A lone tyrosine, the only aromatic residue at this site on the bacterial toxin HigB-2, sits on a strand between helices and a polar, acidic loop. The binder designed against it here is a nanobody.

Target sequence: MEFVRFPAFEKSAAGLLSEVDILDLEMHLAVYPHAGDLIPGGRGLRKLRRPAKGRGKRGGARVIYYHVNAQHLILHIVAYAKNEQEDLDRRQLQILAQLVKTEFP

Starting binder sequence: EVQLVESGGGLVQAGGSLRLSCAASGSTFNIFDERWYRQAPGKQRELVASILVGGITDYVDSVKGRFTISRDNAENTLYLQMNSLKPEDTAVYYCWDRPNDGDGRTYWGQGTQVTVSS

The predicted pose of the binder on its target:
Amino acid sequence: MEFVRFPAFEKSAAGLLSEVDILDLEMHLAVYPHAGDLIPGGRGLRKLRRPAKGRGKRGGARVIYYHVNAQHLILHIVAYAKNEQEDLDRRQLQILAQLVKTEFP
Amino acid sequence: EVQLVESGGGLVQAGGSLRLSCAASGSTFNIFDERWYRQAPGKQRELVASILVGGITDYVDSVKGRFTISRDNAENTLYLQMNSLKPEDTAVYYCWDRPNDGDGRTYWGQGTQVTVSS
């Protein structure tokens, strides 16, 4: 399993997920690539809740990712704190889906 | 409660540049979704640009390559750099913010006038 961290993921994860948190996430997804829920209307985008233990933050983080089955590849797209908006709206999902399509057509 | 104040509007000749600022005051913790809208006389308010968590930007086609949305997290200020301005860019520009505070609230500024003369 290969992992790509999008620039938006690196920026949004800074101060939210430590490198240890991200490595734990990657180890988990290497075994369970479909552990995250498919987002309705997300065109294959998945959301997964993770502990953010390296920050000491209660409630953890939500990670948006995409699994490219044919290439054994996981794209880390963005992360945000779990006490934020619970669901992405339609416009936000379209922007993220287009970003994936642009980088991995 | 969050209060948004736009500034940087004015009169400029076609081909000129302006930088709009939107200073947020009140309690904000993280940026999730911030936008610039504009409303020309007699027209509906339209989206111009947005910036999402992680710095992901999006633009309406008519401003791509000319306008740049950005944010200064330390100053809690949203910017719109407008280059190669055209008379059709004449409008009141509004900032819009949905802070990541769990309440789902959205906030509008009162707007700043941009006038581009030919």

Every structure and binding outcome below is a computer prediction, not a measurement. Residues are numbered sequentially along each chain, without an antibody numbering scheme, and CDR1, CDR2 and CDR3 are the nanobody's binding loops. Each step edits the running best, initially the starting binder, and its edits carry forward only if predicted binding improves.

## Step 1: Pro99

The binder's Pro99, in CDR3, makes no lasting contact with the target. Does editing Pro99 to Arg damage the interface?

Result: Yes, predicted binding suffers, and the model finds no reliable placement for the binder. Contacts do not explain the loss, though proline's rigid ring may help shape CDR3.

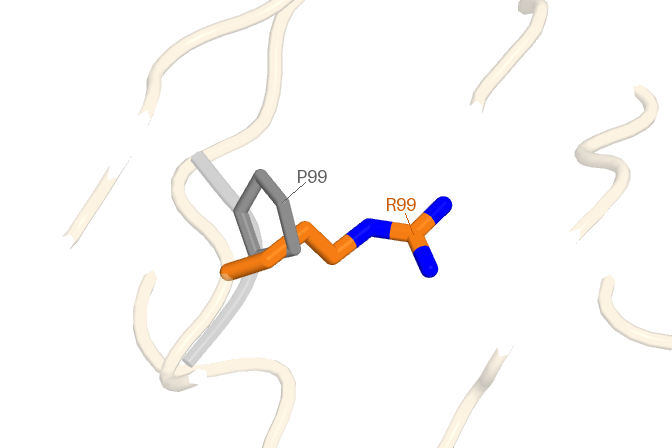
Pro99 to Arg has no target residue near enough to draw; in the close-ups, old side chains are gray, new ones orange and target residues blue. Each close-up shows one of several predicted models, with close polar atoms joined by dashes; only those that persist from model to model count as bonds in the text.

## Step 2: Leu52, Gly54 and Asn100

In CDR2, Leu52 rests against the target's Gln92, and Gly54 grazes its Ala8, Lys11 and Ser12. Asn100 in CDR3 brushes the target's Asn83. With Leu52 to Asn, Gly54 to Leu and Asn100 to Tyr, is binding tighter or looser?

Result: Looser, the model predicts, with no trustworthy arrangement of the complex. Lost hydrophobic packing or added bulk could be responsible, but the edits cannot be separated.

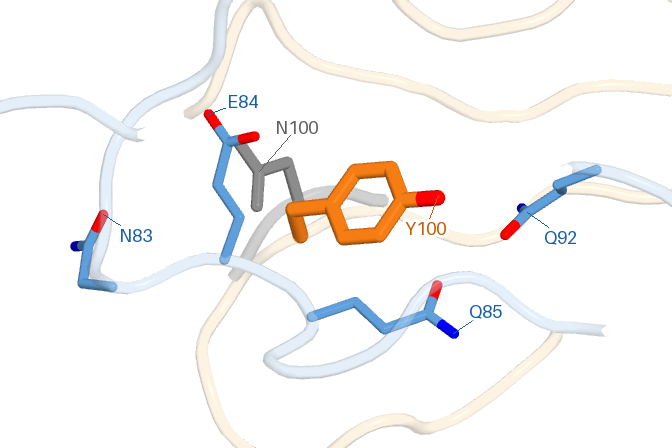
Asn100 to Tyr is shown with the target's Asn83, Glu84, Gln85 and Gln92.

## Step 3: Asp33 and Gly54

Asp33 in CDR1 hydrogen-bonds to the target's Gln92 but lies near its like-charged Asp89. Gly54 skims the target helix carrying Ala8. If built, would a variant with Asp33 to Ser and Gly54 to Ser beat the running best?

Result: Probably not; it is predicted to fall far short, and its position on the target is uncertain. Serine removes the charge repulsion but may be too short to reach Gln92, and position 54 may lack room for a side chain.

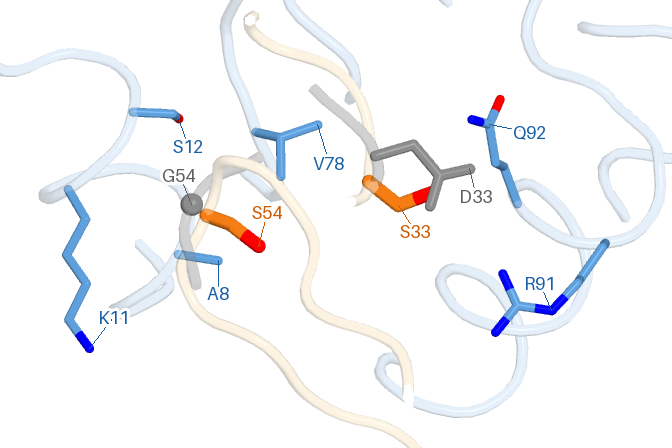
Gly54 to Ser and Asp33 to Ser appear with the target's Ala8, Lys11, Ser12 and Gln92.

## Step 4: Phe32, Gly54 and Asn100

Phe32 in CDR1 lies against the target's Tyr80, that lone tyrosine, and Leu88. Gly54 and Asn100 make only glancing contacts. Assume Phe32 to Tyr, Gly54 to Arg and Asn100 to His are introduced. Does binding drop?

Result: Yes, it is predicted to drop sharply, and no convincing complex emerges. A hydroxyl may suit the hydrophobic contact poorly, and arginine brings bulk and positive charge near the target's Lys11. No single edit can be blamed.

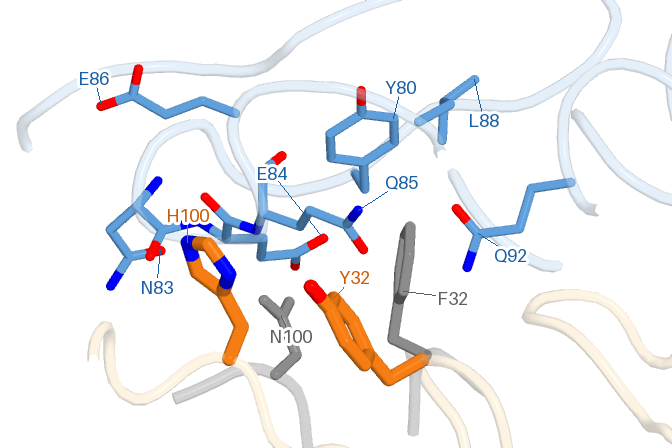
Phe32 to Tyr and Asn100 to His are drawn near the target's Tyr80, Asn83 and Leu88.

## Step 5: Arg98 and Asp101

In CDR3, Arg98 forms a salt bridge with the target's Asp89, while Asp101 brushes its Asn83. What consequence do Arg98 to Asn and Asp101 to Glu have?

Result: Predicted binding becomes stronger, and this variant is now the running best. Asn98 gives up the salt bridge and only grazes the target's Gln92, while Glu101 still just brushes Asn83. These contacts do not explain the gain, but the salt bridge appears dispensable.

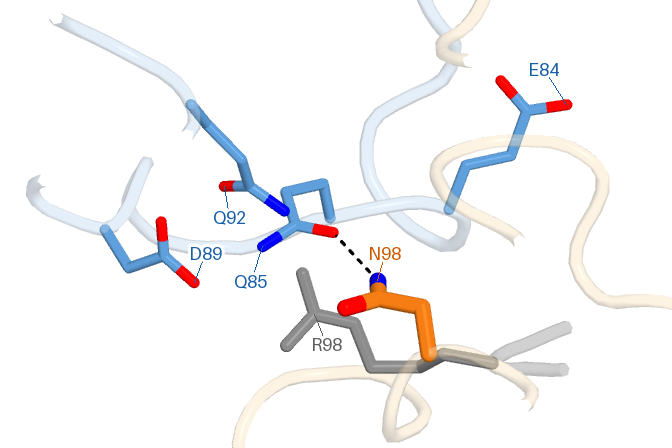
Arg98 to Asn is shown among the target's Glu84, Gln85, Asp89 and Gln92.

## Step 6: Phe32 and Gly54

Phe32 now presses on the target's Tyr80, Leu88 and Gln92, and Gly54 still skims Ala8, Lys11 and Ser12. Do Phe32 to Ser and Gly54 to Ala harm the interface?

Result: Yes, binding likely suffers badly, and the model cannot place the binder with assurance. Serine probably leaves empty the space that the ring fills, although the added methyl at position 54 could also matter.

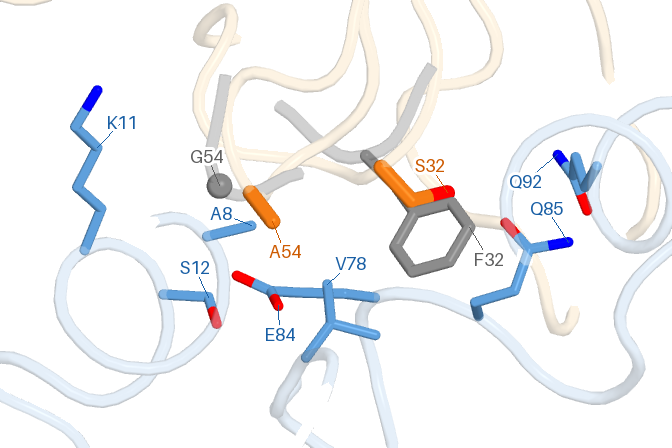
Phe32 to Ser and Gly54 to Ala appear with the target's Ala8, Ser12, Gln85 and Gln92.

## Step 7: Phe32 and Glu101

Phe32 has the same target partners, and Glu101 lightly touches the target's Asn83. Does a variant with Phe32 to Tyr and Glu101 to Leu hold on more tightly or more loosely than the running best?

Result: Much more loosely, by prediction, with no dependable binding geometry. A polar group enters a largely hydrophobic contact while a hydrophobic one faces a polar loop, and either mismatch could be costly.

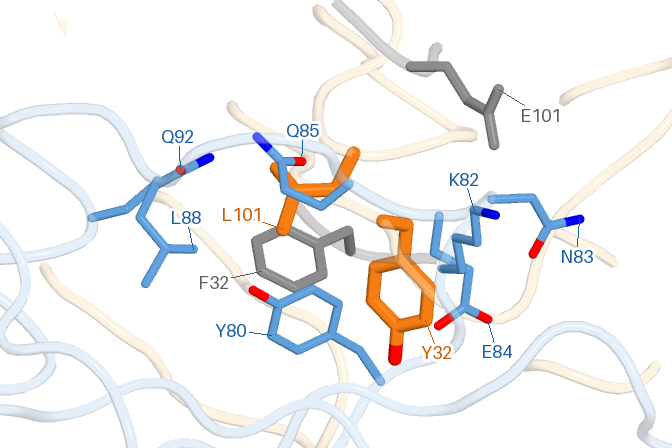
Glu101 to Leu and Phe32 to Tyr are drawn with the target's Tyr80, Lys82, Asn83 and Leu88.

## Step 8: Gly102

Gly102 in CDR3 has no persistent partner on the target. Would a variant with Gly102 to Glu outdo the running best?

Result: Most likely, yes; predicted binding improves and the edit is kept. Glu102 lies against the target's Asn83 and hydrogen-bonds to it, plausibly because its long side chain reaches an amide that glycine cannot. The binder's Glu101 also gains contact with the target's Lys82, though it comes near the like-charged Glu86.

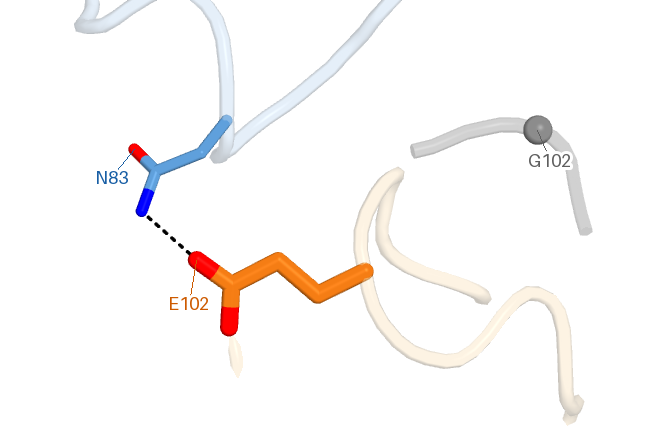
Gly102 to Glu is shown beside the target's Asn83.

## Step 9: Phe32 and Glu101

Phe32 nestles among the target's Tyr80, Gln85, Leu88 and Gln92. Glu101 rests on the target's Lys82 and Asn83, near Glu86. Suppose Phe32 to Gly and Glu101 to Asp are made. Does binding fall?

Result: Yes, a steep fall is predicted, and the binder has no well-defined placement. Removing the ring is the likelier cause, since the starting binder docks with Asp101, but the shorter acid may contribute.

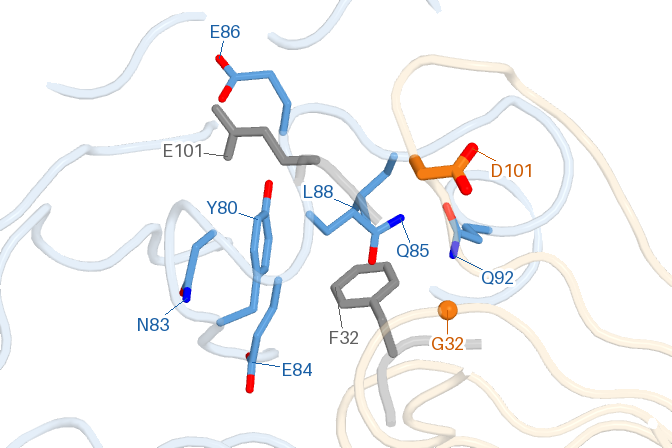
Phe32 to Gly and Glu101 to Asp appear with the target's Tyr80, Asn83, Gln85 and Leu88.

## Step 10: Ile56, Asp58 and Glu102

In CDR2, Ile56 contacts the target's Ala8 and Leu99, while Asp58 pairs with its Arg91 and leans on Ile95. Glu102 hydrogen-bonds to the target's Asn83. What follows from Ile56 to Ser, Asp58 to Trp and Glu102 to Ser?

Result: Predicted binding becomes much weaker, leaving no credible complex. Hydrophobic packing, a salt bridge and a hydrogen bond are all put at risk together, so their shares of the loss are unknown.

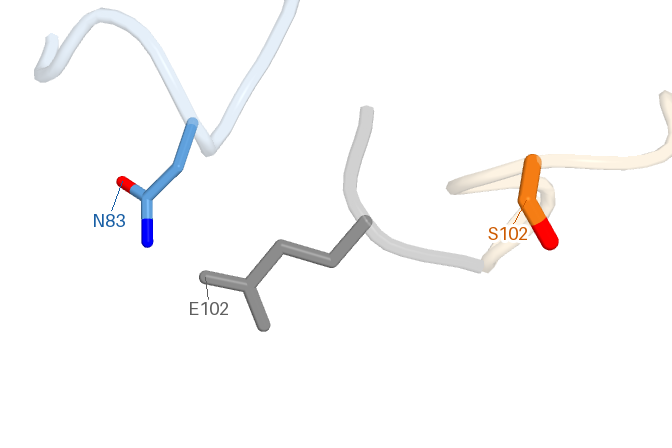
Glu102 to Ser is shown beside the target's Asn83.

## Step 11: Asp33, Gly55 and Asn98

Asp33 hydrogen-bonds to the target's Gln92, close to its Asp89. Gly55 in CDR2 has no regular contact, and Asn98 now hydrogen-bonds to the target's Gln85. Do Asp33 to Glu, Gly55 to Asp and Asn98 to Arg damage the interface?

Result: No, they likely benefit binding, and all three enter the running best. Glu33 keeps the bond to Gln92 without the close approach to Asp89. Asp55 settles against the target's Lys11, and the restored Arg98 bonds to Gln85 instead of its original partner, Asp89.

Elsewhere, Phe32 gains the target's Glu84, Glu101 shifts its packing from the target's Lys82 and Asn83 to Gln85, and Asp58 loses its salt bridge to Arg91. Less repulsion and an acid beside a lysine may explain the gain, though no edit is tested alone.

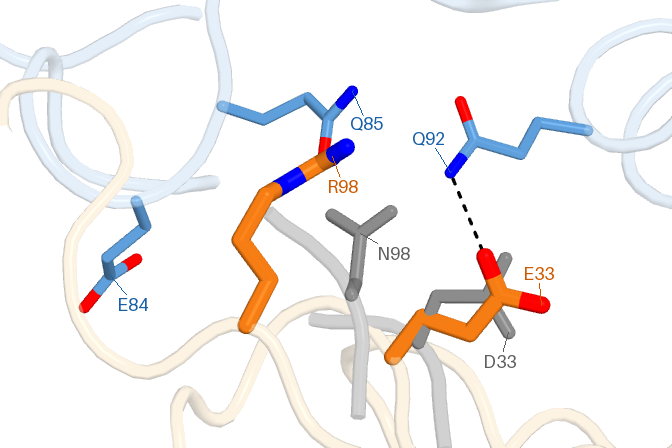
Asp33 to Glu and Asn98 to Arg are drawn with the target's Glu84, Gln85 and Gln92.

## Step 12: Phe32

Phe32 sits against the target's Tyr80, Glu84, Gln85 and Leu88. With Phe32 to Tyr alone, is binding tighter or looser?

Result: Far looser, according to the model. Tyr32 hydrogen-bonds to Glu84 and still touches Gln85, but loses Tyr80 and Leu88. The binder's Asn30, Leu47 and Val53 also lose their packing against the target's Glu84, Arg91 and Ser12, respectively. The hydroxyl seems to draw the ring out of its hydrophobic seat, at a cost the new bond does not repay.

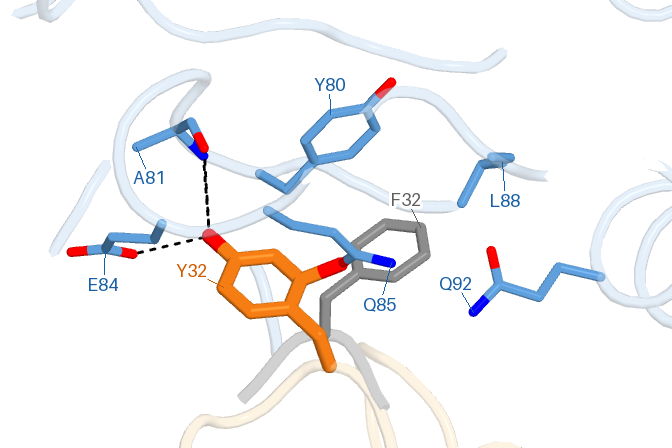
Phe32 to Tyr is shown among the target's Tyr80, Glu84, Gln85 and Leu88.

## Step 13: Glu33, Ile56 and Glu101

Glu33 bonds to the target's Gln92, and Ile56 touches its Ala8 and Leu99. Glu101 makes a backbone-to-backbone hydrogen bond with the target's Asn83 and rests on Gln85 and Glu86. Would Glu33 to Asp, Ile56 to Leu and Glu101 to Asp together beat the running best?

Result: Probably not; predicted binding falls far short, and the docking becomes unreliable. Each edit is conservative, but two shorten an acid and one moves a branch point, which suggests that reach or shape matters at one or more of these positions.

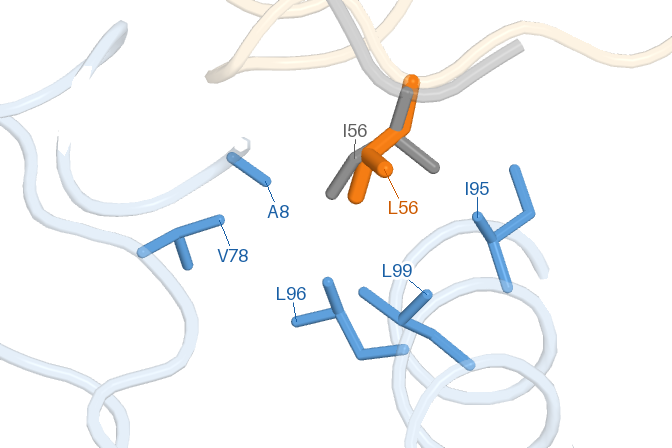
Ile56 to Leu appears with the target's Ala8, Val78, Ile95, Leu96 and Leu99.

## Step 14: Leu52 and Gly54

Leu52 now lies on the target's Ile95, while Gly54 grazes Ala8, Lys11 and Ser12. Assume Leu52 to Tyr and Gly54 to Asp are introduced. Does binding decline?

Result: Yes, it is predicted to decline greatly, with no clear way for the binder to sit. Both edits may crowd the target's helices. Every replacement of Gly54 so far accompanies a loss, which hints at tight space or a glycine-specific turn, but each comes with other edits.

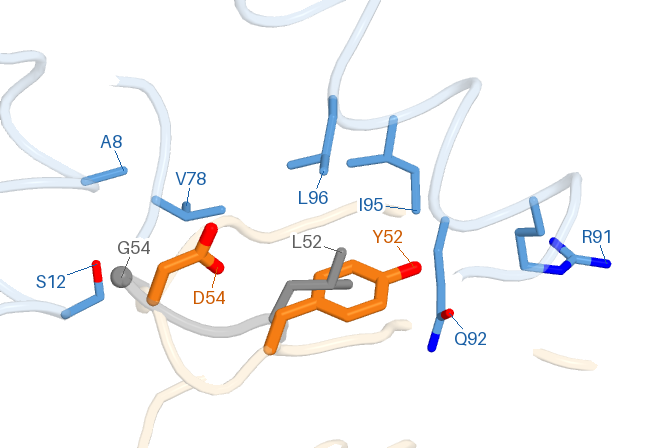
Gly54 to Asp and Leu52 to Tyr are drawn with the target's Ala8, Ser12, Gln92 and Ile95.

## Step 15: Asn30

Asn30 in CDR1 lies against the target's Glu84 and hydrogen-bonds to its backbone. What effect does Asn30 to Tyr have?

Result: Predicted binding becomes weaker. Tyr30 touches the target's Arg55 and Glu84, but the backbone bond is gone, and the binder's Ile31 no longer rests on Glu84. The small amide probably anchors CDR1 better than the large ring does.

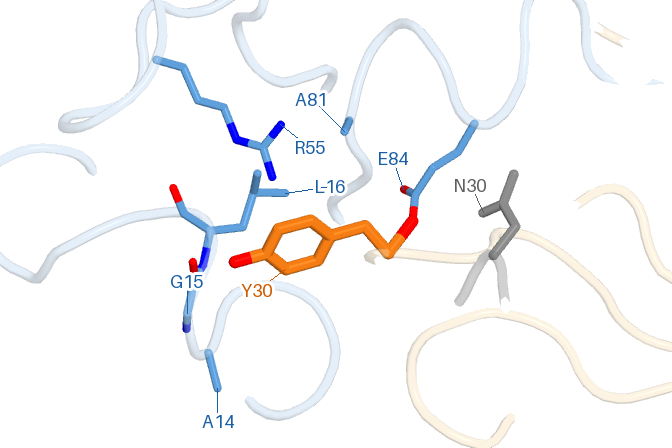
Asn30 to Tyr is shown with the target's Arg55, Ala81 and Glu84.

## Step 16: Ser50 and Val53

In CDR2, Ser50 just reaches the target's Ile95, and Val53 fits against its Ser12 and Val78. Do Ser50 to Phe and Val53 to Phe hurt the interface?

Result: Yes, binding likely suffers severely, and the model settles on no reliable complex. One or both rings may be too large for the space these small residues occupy.

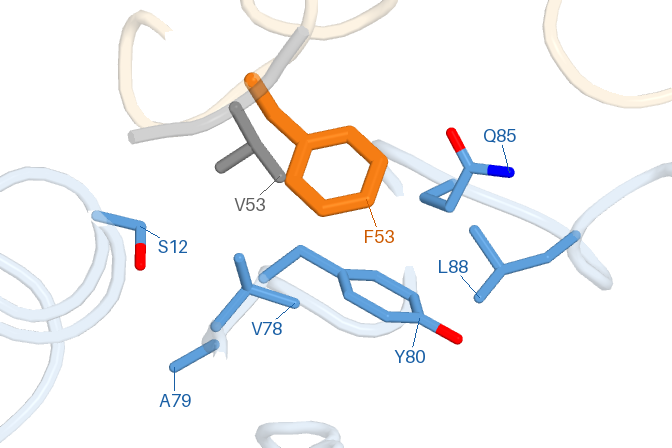
Val53 to Phe appears with the target's Ser12, Val78, Ala79 and Tyr80.

## What this target wants

The overall best comes from step 11. It has a confidently modelled interface and is predicted to bind far better than the start. It carries Asp33 to Glu, Gly55 to Asp, Asp101 to Glu and Gly102 to Glu, with position 98 back at Arg.

Final binder sequence: EVQLVESGGGLVQAGGSLRLSCAASGSTFNIFEERWYRQAPGKQRELVASILVGDITDYVDSVKGRFTISRDNAENTLYLQMNSLKPEDTAVYYCWDRPNEEDGRTYWGQGTQVTVSS

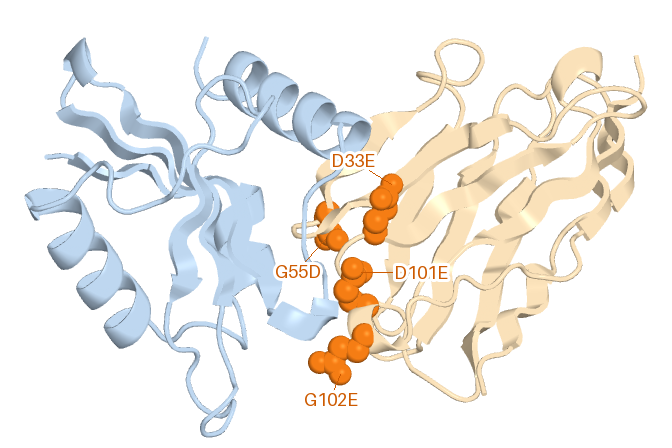
The whole final complex shows the target in pale blue, the binder in pale orange and the side chains that differ from the start as orange spheres.

The predictions favor phenylalanine at binder position 32, seated on the target's Tyr80 and Leu88. Around it they favor modest hydrophobic side chains: Leu52 on the target's Ile95, Val53 on its Ser12 and Val78, and Ile56 on its Ala8 and Leu99. The binder's Asp58 and framework Leu47 add packing on the target's Ile95 and Arg91, respectively.

At the polar edge, the favored design relies on hydrogen bonds: Asn30 to the target's Glu84 backbone, Glu33 to its Gln92, Arg98 to its Gln85, and Glu101 backbone-to-backbone with its Asn83. Asp55 places an acid beside the target's Lys11. Glu102 helps when introduced, although its contact with Asn83 is not evident in the final model. Neither starting salt bridge appears essential.

Single edits argue against tyrosine at binder position 32 or 30 and arginine at 99. Combined edits suggest, less firmly, avoiding small residues at 32, any side chain at 54, added bulk at 50, 52 and 53, and shorter side chains at 33 and 101.